The surface covered by this antibody Fv was a largely helical patch on an anti-sigma factor antagonist from Succinatimonas, where exposed hydrophobic side chains lay among lysines, an arginine and small polar residues. Nothing here was measured: the structures were predicted, and every binding outcome was inferred from them.

The target sequence: MKITPENFEKYTILTVEGRVDATTAETFYTQTAEFLEKDNKPLLLDFSNLEYISSAGLRSVLKIAKNCQTKHLFFACFALQKPVADVFKFSGFNTIIKIFADKDSAIASLTC

The starting Fv: VH: QVQLQESGPGLVKPSETLSLTCTVSGYSSDELAILNWIRQPFGKGLEWMGYILQEEITRFNPSLKNRVTISRDTSKNQFSLKLSSVTAADTAVYYCARRDIDTRGEYWGQGTTVTVSS VL: DIQMTQSPSSLSASVGDRVTITCRASQDIDNLLNWYQQKPGKAPKLLIYYTDNLQSGVPSRFSGSGSGTDYTFTISSLQPEDIATYFCQQVYSLPLTFGGGTKLEIK

Here is the predicted structure of the unmutated complex.
């Protein structure tokens, strides 16, 4: 599991690669929380290279969403591969987390 | 066995705040769950009011026009509903419900009738 | 808001009959539709989630099908204990919305 940051003036994009499972979910959360605390900006997660997410991973996404909500910062995920999108859909996370089809749609939502 | 029980006053005066608590008893898993409030006015269908998750993220029915607050007290295994500025239209049976994400267990309270009357 | 139009509003059938109830959503809900049973004086009980998945402990005579905007709930052989009101619910988008219900009675 690898996280690659892109820090823009008005937001941060984190590209998440590989798997977020029971063995990596805590690392995913702590690294993401560290970027959020440092930059204190709207946060977008690029899931285009995320191959798998477990319930432990979903719990980490929820913790990140709560941190952003507490700071009044926009949070969203985008470009989910179908297996991961199905996990979000069948867990009900489609009503909890903002999800966009692609990067451009996610960025456009920041200005609305 | 996991059981949910609604509690609170059965009679509330107009313009006041309706306050209900859902208590979870028995053993429940530590898995992620969605905790809902749903109501059913007499002679009408079911209306979803909102939910809260274990991480205190909330979502509400916009038809309730920001009158709804849902909160959680994990130390008491409780979650609560407040509905402000009630009218006779808020007279209903109120249910709390839990949906477990992984096991897909679903548990409902028995419901509690709340009447809004002078 | 997504409107759920459920039909019929009431239904009377004999033990052993095949019973069919329908729900139509005002837009595509991507199979994110649940079916509930509510007996008099009791809370709703989930029977079927996400169109066609049977909830644990629910008898196999209950089934669901459909896609897009049109969904169907079926009892293959009606039993006396199936007297209830049945509701559909979409879980595609907030607010979560229910159909108006179908009251099922035994002749």
């Amino acid at each position: 599991m690898k996280i690659t940051p892109e820090n823009f003036e008005k937001y941060t994009i984190l590209t998440v690669e590989g798997r977020v499972d029971a063995t990596t979910a805590e690392t995913f959360y702590t690294q993401t929380a560290e970027f959020l605390e440092k930059d204190n900006k709207p946060l977008l997660l690029d899931f285009s290279n995320l191959e798998y997410i477990s319930s432990a991973g979903l719990r980490s996404v929820l913790k990140i969403a709560k941190n952003c909500q507490t700071k009044h910062l926009f949070f969203a995920c985008f470009a989910l591969q179908k297996p991961v999108a199905d996990v979000f859909k069948f867990s009900g996370f489609n009503t909890i987390i903002k999800i966009f089809a692609d990067k451009d749609s996610a960025i456009a939502s920041l200005t609305c | 066995q996991v059981q949910l029980q609604e509690s609170g006053p059965g009679l509330v005066k107009p313009s006041e705040t309706l306050s209900l608590t859902c208590t979870v008893s028995g053993y429940s898993s530590d898995e992620l769950a969605i905790l809902n409030w749903i109501r059913q006015p007499f002679g009408k269908g079911l209306e979803w009011m909102g939910y809260i998750l274990q991480e205190e993220i909330t979502r509400f029915n916009p038809s309730l026009k920001n009158r709804v607050t849902i909160s959680r007290d994990t130390s008491k295994n409780q979650f609560s509903l407040k509905l402000s500025s009630v009218t006779a239209a808020d007279t209903a049976v109120y249910y709390c419900a839990r949906r477990d994400i992984d096991t897909r267990g679903e548990y409902w309270g028995q419901g509690t009738t709340v009447t809004v009357s002078s | 808001d997504i409107q759920m139009t459920q039909s019929p509003s009431s239904l009377s059938a004999s033990v052993g009959d095949r019973v069919t109830i329908t729900c139509r959503a005002s837009q595509d809900i991507d199979n994110l539709l649940n079916w509930y049973q509510q007996k008099p004086g009791k809370a709703p009980k989930l029977l079927i989630y996400y169109t066609d998945n049977l909830q644990s402990g629910v008898p196999s005579r209950f089934s669901g099908s459909g896609s897009g905007t049109d969904y169907t709930f079926t009892i293959s052989s009606l039993q006396p204990e199936d007297i209830a009101t049945y509701f559909c619910q979409q879980v595609y988008s907030l607010p979560l919305t229910f159909g108006g219900g179908t009251k099922l009675e035994i002749k």

Numbering is sequential along each chain. Antibody residues carry VH or VL, and residues without either belong to the target.

At the start, CDR-H2 lay across Leu62, Ala65, Lys66 and Ile96, with VH Tyr51 hydrogen-bonded to Thr95. CDR-H1 reached Arg59, Leu62 and Phe93, and CDR-H3 reached Ser55, Ser91 and Phe93. The light chain covered Lys89, Phe90, Asn94 and Thr95, with a salt bridge from VL Asp30 to Lys89. Each trial was built on the best design so far, the baseline, and compared with it.

The first trial was VH Leu32→Ile/Glu55→Arg, and predicted binding deteriorated sharply. VH Leu32 had rested on Leu62 and Phe93, and VH Glu55 on Leu62, but the variant gave no reliable pose to compare. An arginine near Arg59, Lys63 and Lys66 could have been repelled, though the branching of isoleucine may also have mattered. The starting design remained the baseline.

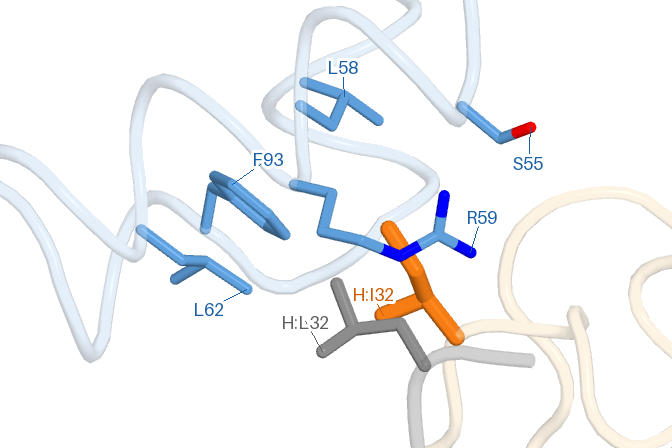
VH Leu32→Ile near Leu58, Leu62 and Phe93, with the old side chain gray, the new one orange and target residues blue. Only one of the repeated predictions is pictured each time, with dashes for its possible hydrogen bonds; the description keeps to bonds found in a majority of the models.

The VL Tyr92→Gln/Leu94→His variant underperformed the baseline in the prediction and was dropped. The backbone hydrogen bond from VL Tyr92 to Asn94 dwindled to a graze, while VL His94 still lay against Thr95. VH Tyr51 also lost its hold on Thr95 and Ile96, which probably outweighed the new contacts made by VH Leu32 and VH Leu53.

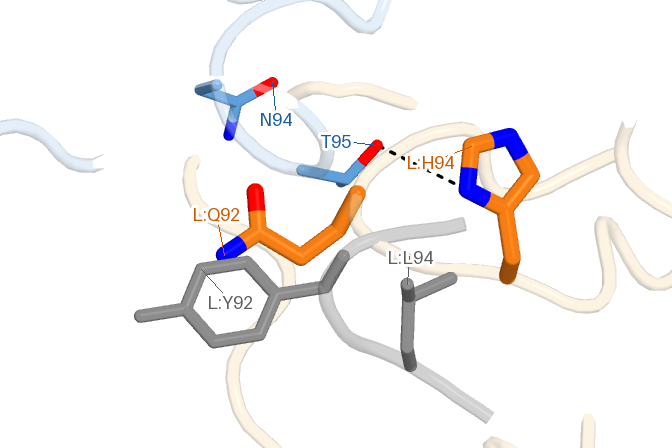
VL Tyr92→Gln/Leu94→His beside Asn94 and Thr95.

With VH Ile101→Leu/VL Leu32→Arg, the model flagged a possible large loss of affinity. VH Leu101 kept the packing on Ser91 and Phe93, and VL Arg32 stayed on Lys89 while adding a hydrogen bond to Asn94. However, the VL Asp30 salt bridge disappeared, as did the bond from VL Tyr50 to the Phe90 backbone. A positive charge beside Lys89 may have unsettled this corner, and the pair was discarded.

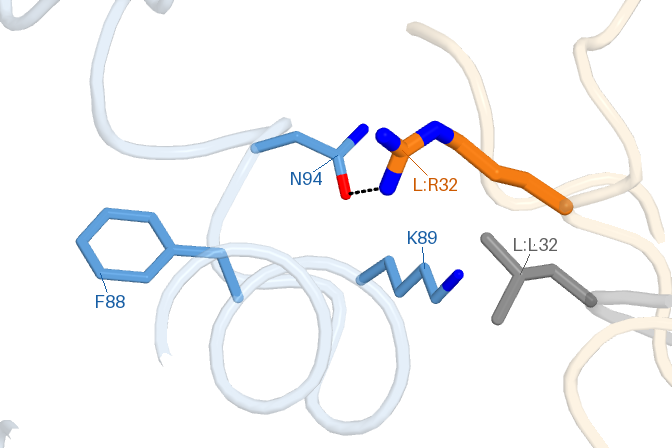
VL Leu32→Arg with Phe88, Lys89 and Asn94.

For VH Arg59→Thr/VL Asp30→Asn, computed binding fell far below the baseline, which stayed in place. VH Arg59 had lain along Ile96 and bonded to its backbone, and VL Asp30 had paired with Lys89. Threonine is much shorter and asparagine is uncharged, so both anchors may have suffered, but the pose was too uncertain to show it.

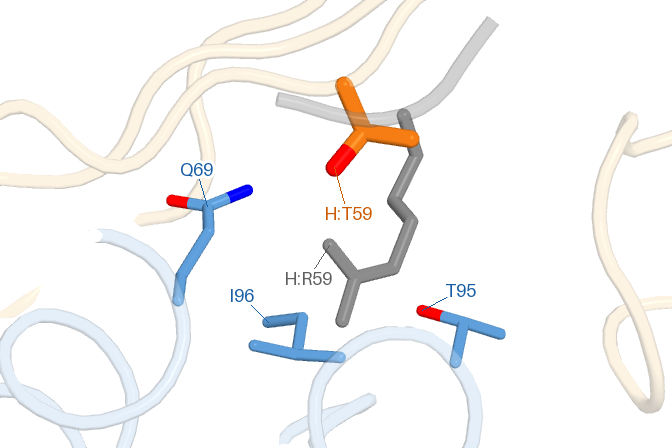
VH Arg59→Thr near Gln69, Thr95 and Ile96.

The VH Glu55→Phe/VL Leu96→Phe variant was predicted to outperform the baseline, and replaced it. Where the glutamate had met only Leu62, VH Phe55 spread across Arg59, Leu62, Lys63 and Lys66. Arginine and lysine have long aliphatic stems, so a charged patch can still offer a ring a good seat. VL Phe96 settled onto Thr95, which the leucine had only brushed, and VH Leu32 picked up Leu58. Either ring, or both, could have supplied the gain.

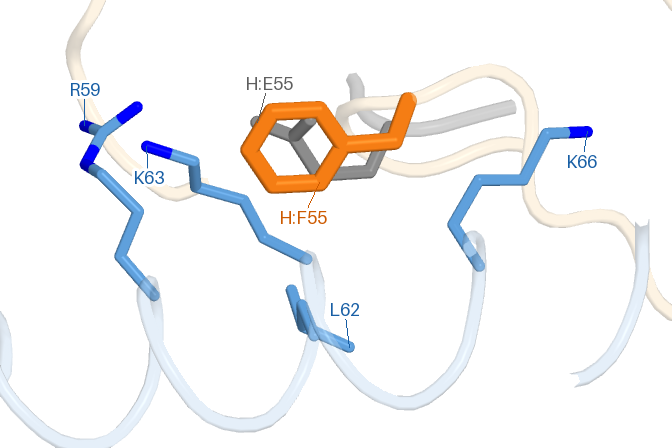
VH Glu55→Phe with Arg59, Leu62, Lys63 and Lys66.

VH Gln54→Asn/Ile57→Leu registered as probably neutral for predicted affinity. Both amides at VH 54 merely skimmed the target near Arg59. VH Leu57 covered Leu62 and Lys66 as the isoleucine had, adding Ala65, while VH Leu32 traded Leu58 for Arg59. These conservative mutations left the interface chemistry much as it was, and were not kept.

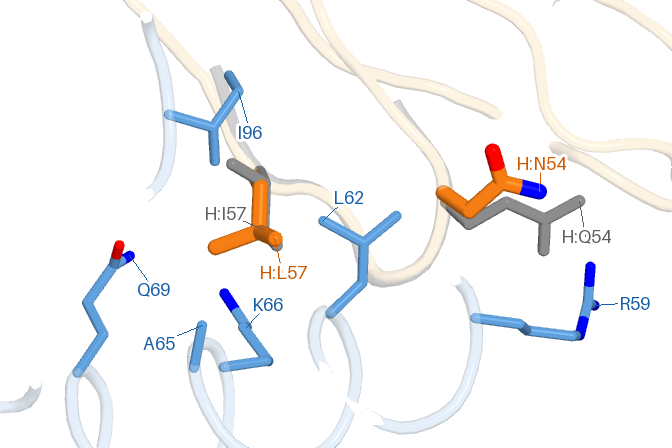
VH Gln54→Asn/Ile57→Leu near Arg59, Leu62, Ala65, Lys66 and Ile96.

After VH Leu53→Phe/VL Leu32→Val, modelled binding deteriorated. The ring at VH 53 reached Leu62 and Phe93 as well as Ile96, and VL Val32 still met Lys89. Yet VH Ile57 slid from Lys66 to Ile96, VH Arg59 stopped packing on Ile96, and VL Asp30 stopped packing on Lys89. The extra bulk may have displaced its neighbors, although the smaller valine could have shared the blame. Neither mutation was retained.

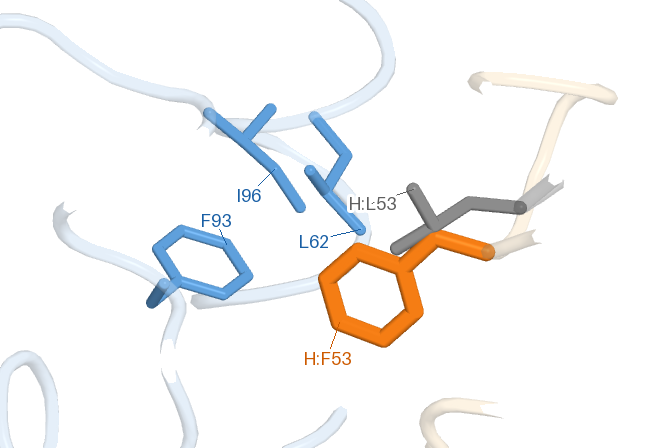
VH Leu53→Phe among Leu62, Phe93 and Ile96.

The VH Arg59→Lys variant paralleled the baseline in predicted binding and was set aside. The lysine gave up the arginine's packing and backbone bond at Ile96, and made only glancing contact there and at Thr95. Those interactions therefore seemed dispensable, at least with a long, basic side chain still in place.

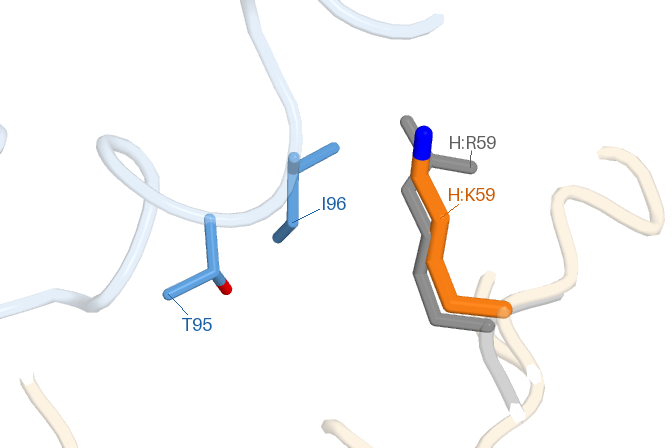
VH Arg59→Lys beside Thr95 and Ile96.

For VH Gln54→Trp/Arg59→Leu, the prediction pointed to a possible severe drop in affinity, and the baseline stood. No dependable pose emerged. Tryptophan put a large ring where glutamine had hardly touched the target's Arg59, and leucine removed the charge and reach of the side chain beside Ile96. As with threonine at VH 59, the accompanying mutation left the cause open.

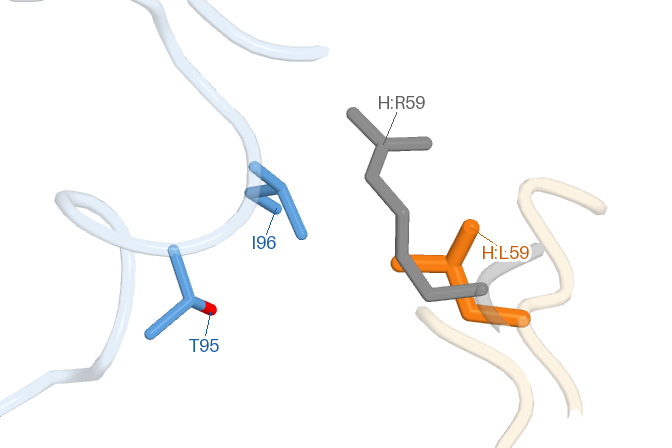
VH Arg59→Leu near Thr95 and Ile96.

With VH Arg104→Tyr, predicted binding improved, and this became the baseline. The arginine in CDR-H3 had made no stable contact with the target, whereas the tyrosine lay against Phe90. As a single mutation it earned the credit, most plausibly by giving an exposed phenylalanine an aromatic partner.

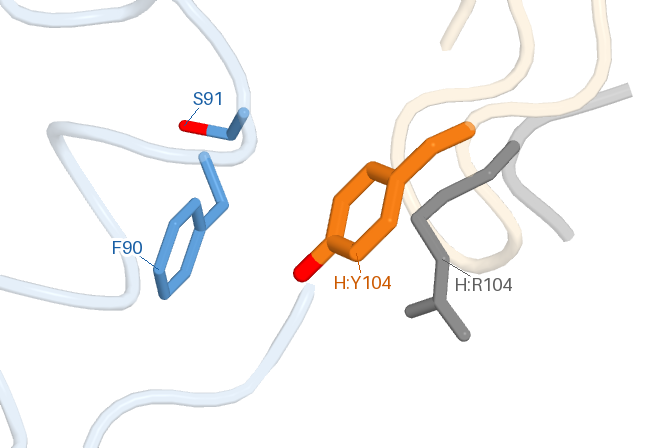
VH Arg104→Tyr beside Phe90 and Ser91.

The VH Ile34→Phe/Asp102→Glu variant outperformed that baseline in the model and was carried forward. VH Ile34 had scarcely reached Ser91, but the phenylalanine packed on Ile96 and on the loop residue Gly92, whose lack of a side chain lets a ring approach closely. VH Glu102 kept the hydrogen bond to Ser55 and, being longer, also packed against it. VH Leu53 took over the Phe93 contact from VH Leu32. Both mutations appeared to fill space, and their contributions could not be separated.

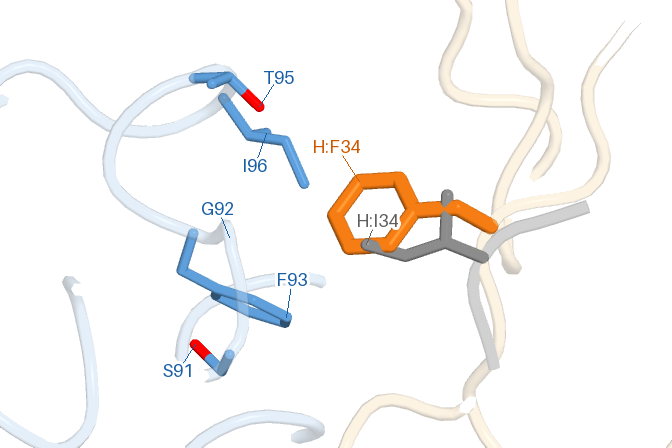
VH Ile34→Phe with Ser91, Gly92, Phe93, Thr95 and Ile96.

VH Phe55→Asp/Tyr104→Ala raised the prospect of a large loss in computed affinity and was rejected. VH Asp55 held no lasting contact, forfeiting the ring's packing from Arg59 to Lys66 and a backbone hydrogen bond to Lys66. VH Ala104 still touched Phe90, though with far less surface to offer. A negative charge facing the basic patch apparently could not make up for the missing rings.

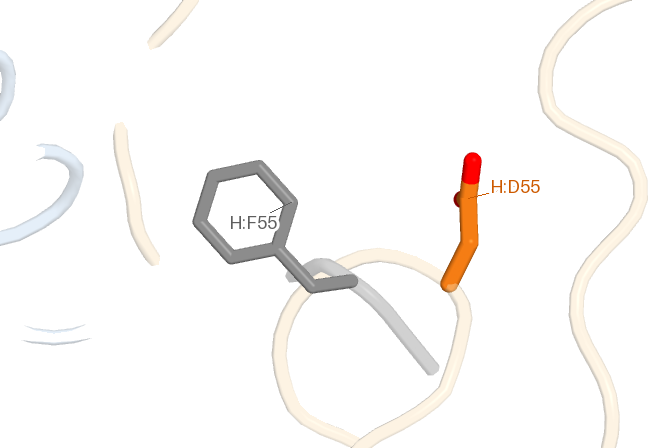
VH Phe55→Asp, with the old binder laid onto the new pose and no target residue close enough to draw.

On making VH Phe34→Ala/Glu102→Asp, expected binding weakened, so the baseline was unchanged. The alanine reached neither Gly92 nor Ile96, and the aspartate kept the bond to Ser55 without the packing. Nearby, VH Tyr51 lost a hydrogen bond to Thr95 and its contact with Ile96. This supported the value of the larger pair, again without showing which member mattered more.

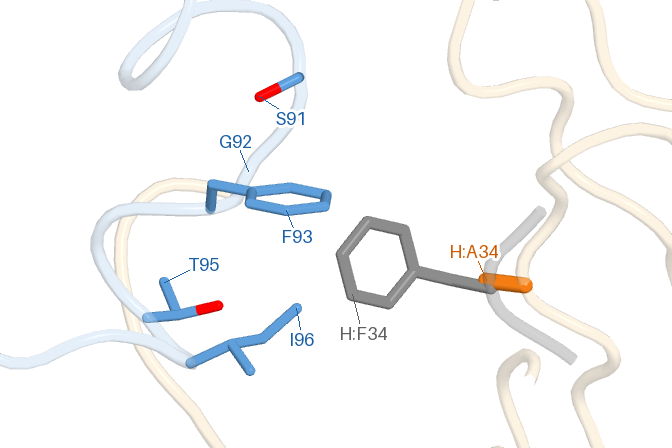
VH Phe34→Ala near Gly92, Phe93 and Ile96.

The VH Leu53→Phe/Phe55→Gln variant was predicted to underperform the baseline by a wide margin and was abandoned. VH Phe53 met Leu62, Phe93 and Ile96, just as the leucine now did, so its size bought no new partner. VH Gln55 came away from the helix, and VH Ile57 left Lys66. A new salt bridge from VH Glu56 to Lys66 evidently did not compensate.

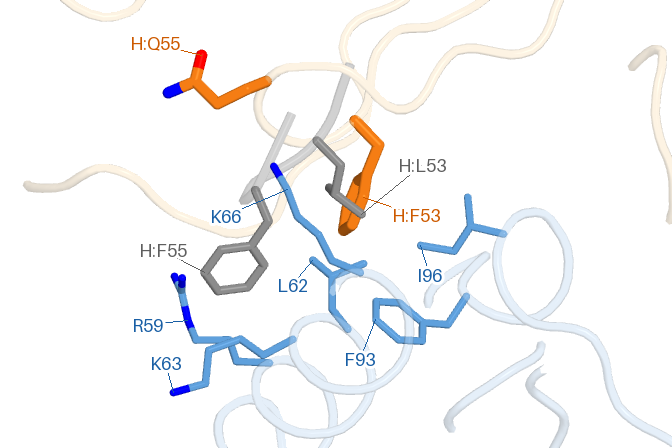
VH Leu53→Phe/Phe55→Gln with Arg59, Leu62, Lys63, Lys66, Phe93 and Ile96.

For VH Leu32→Lys/VL Phe96→Leu, the model signalled a possible loss of affinity. VH Leu32 had packed on Leu58 and Arg59, but the lysine only brushed Ser55, and VH Asp30 lost its backbone bond to Arg59. Lysine seemed a poor match for a partly hydrophobic site next to an arginine. Restoring VL Leu96 also gave up packing on Thr95, so either mutation could have contributed, and neither was kept.

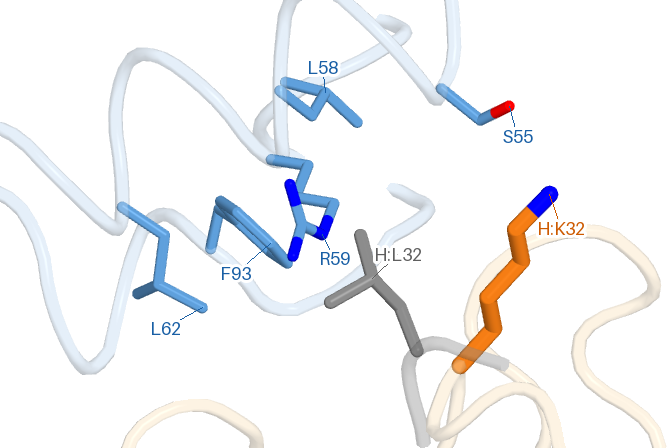
VH Leu32→Lys near Ser55, Leu58, Arg59 and Leu62.

With VH Leu53→Phe/VL Tyr92→Lys, predicted binding declined and the baseline held. VL Lys92 made a backbone bond to Asn94, where the tyrosine had by now only grazed Thr95. VH Phe53 again found no new partner, while VH Tyr51 lost Ile96, VH Phe55 lost Arg59, and VH Ile57 moved from Lys66 to Ile96. That move occurred in every VH Phe53 variant and suggested crowding, though it also appeared without the mutation.

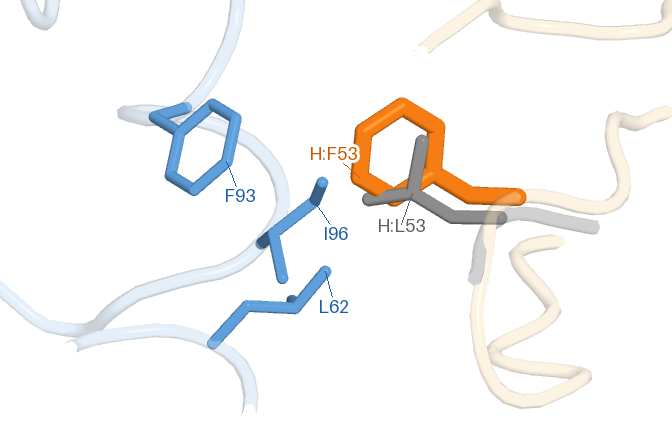
VH Leu53→Phe against Leu62, Phe93 and Ile96.

The VH Phe55→Arg variant fell far short of the baseline in the prediction and was not adopted. The arginine kept none of the ring's contacts with Arg59, Leu62, Lys63 or Lys66, and VH Ile57 let go of Lys66, although VH Glu56 gained a salt bridge to it. This single mutation isolated the importance of VH 55. Repulsion may have contributed, but aspartate and glutamine had also come away, making lost packing the likelier common cause.

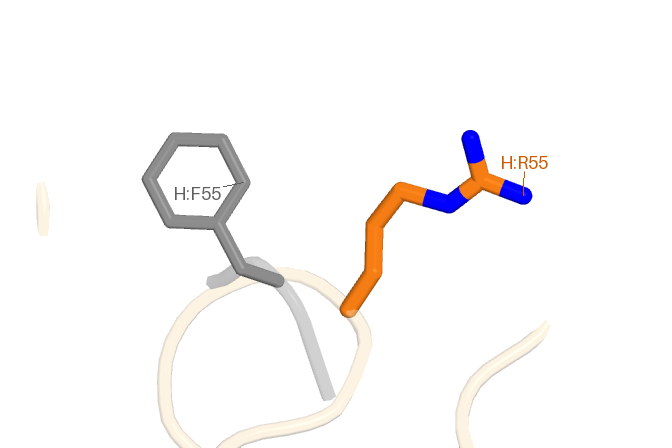
VH Phe55→Arg, with the old binder superposed on the new pose and no target residue near enough to show.

The best design overall carried VH Ile34→Phe/Glu55→Phe/Asp102→Glu/Arg104→Tyr and VL Leu96→Phe. It was predicted to bind far better than the starting Fv, with a confidently modelled interface.

Its sequences: VH: QVQLQESGPGLVKPSETLSLTCTVSGYSSDELAFLNWIRQPFGKGLEWMGYILQFEITRFNPSLKNRVTISRDTSKNQFSLKLSSVTAADTAVYYCARRDIETYGEYWGQGTTVTVSS VL: DIQMTQSPSSLSASVGDRVTITCRASQDIDNLLNWYQQKPGKAPKLLIYYTDNLQSGVPSRFSGSGSGTDYTFTISSLQPEDIATYFCQQVYSLPFTFGGGTKLEIK

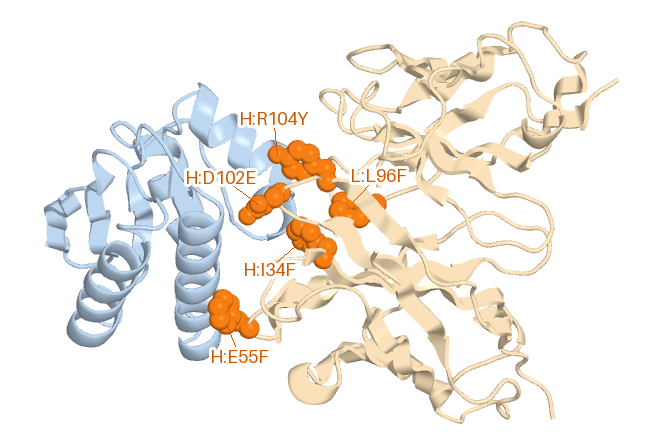
The whole final complex, with the target pale blue, the binder pale orange and side chains that differ from the start as orange spheres.

For this target, the predictions favored aromatic packing around an aliphatic center. The clearest preferences were phenylalanine at VH 55, across Leu62 and the stems of Arg59, Lys63 and Lys66, and tyrosine at VH 104, against Phe90. VH Phe34 over Gly92 and Ile96, VH Glu102 at Ser55 and VL Phe96 on Thr95 were also favored, though only as members of pairs. Leucine at VH 32 and VH 53, with isoleucine or leucine at VH 57, suited the hydrophobic surface formed by Leu58, Leu62, Phe93 and Ile96. The polar anchors retained were VH Tyr51 at Thr95, VL Tyr50 at the Phe90 backbone and an acidic VL 30 at Lys89, while VH 59 accepted arginine or lysine.

The predictions argued most strongly against trading the ring at VH 55 for a charged or polar side chain. On the weaker evidence of paired mutations, they also disfavored phenylalanine at VH 53, a positive charge at VH 32 or VL 32, a shorter uncharged residue at VH 59, alanine at VH 34, and replacing VL Tyr92 with glutamine or lysine.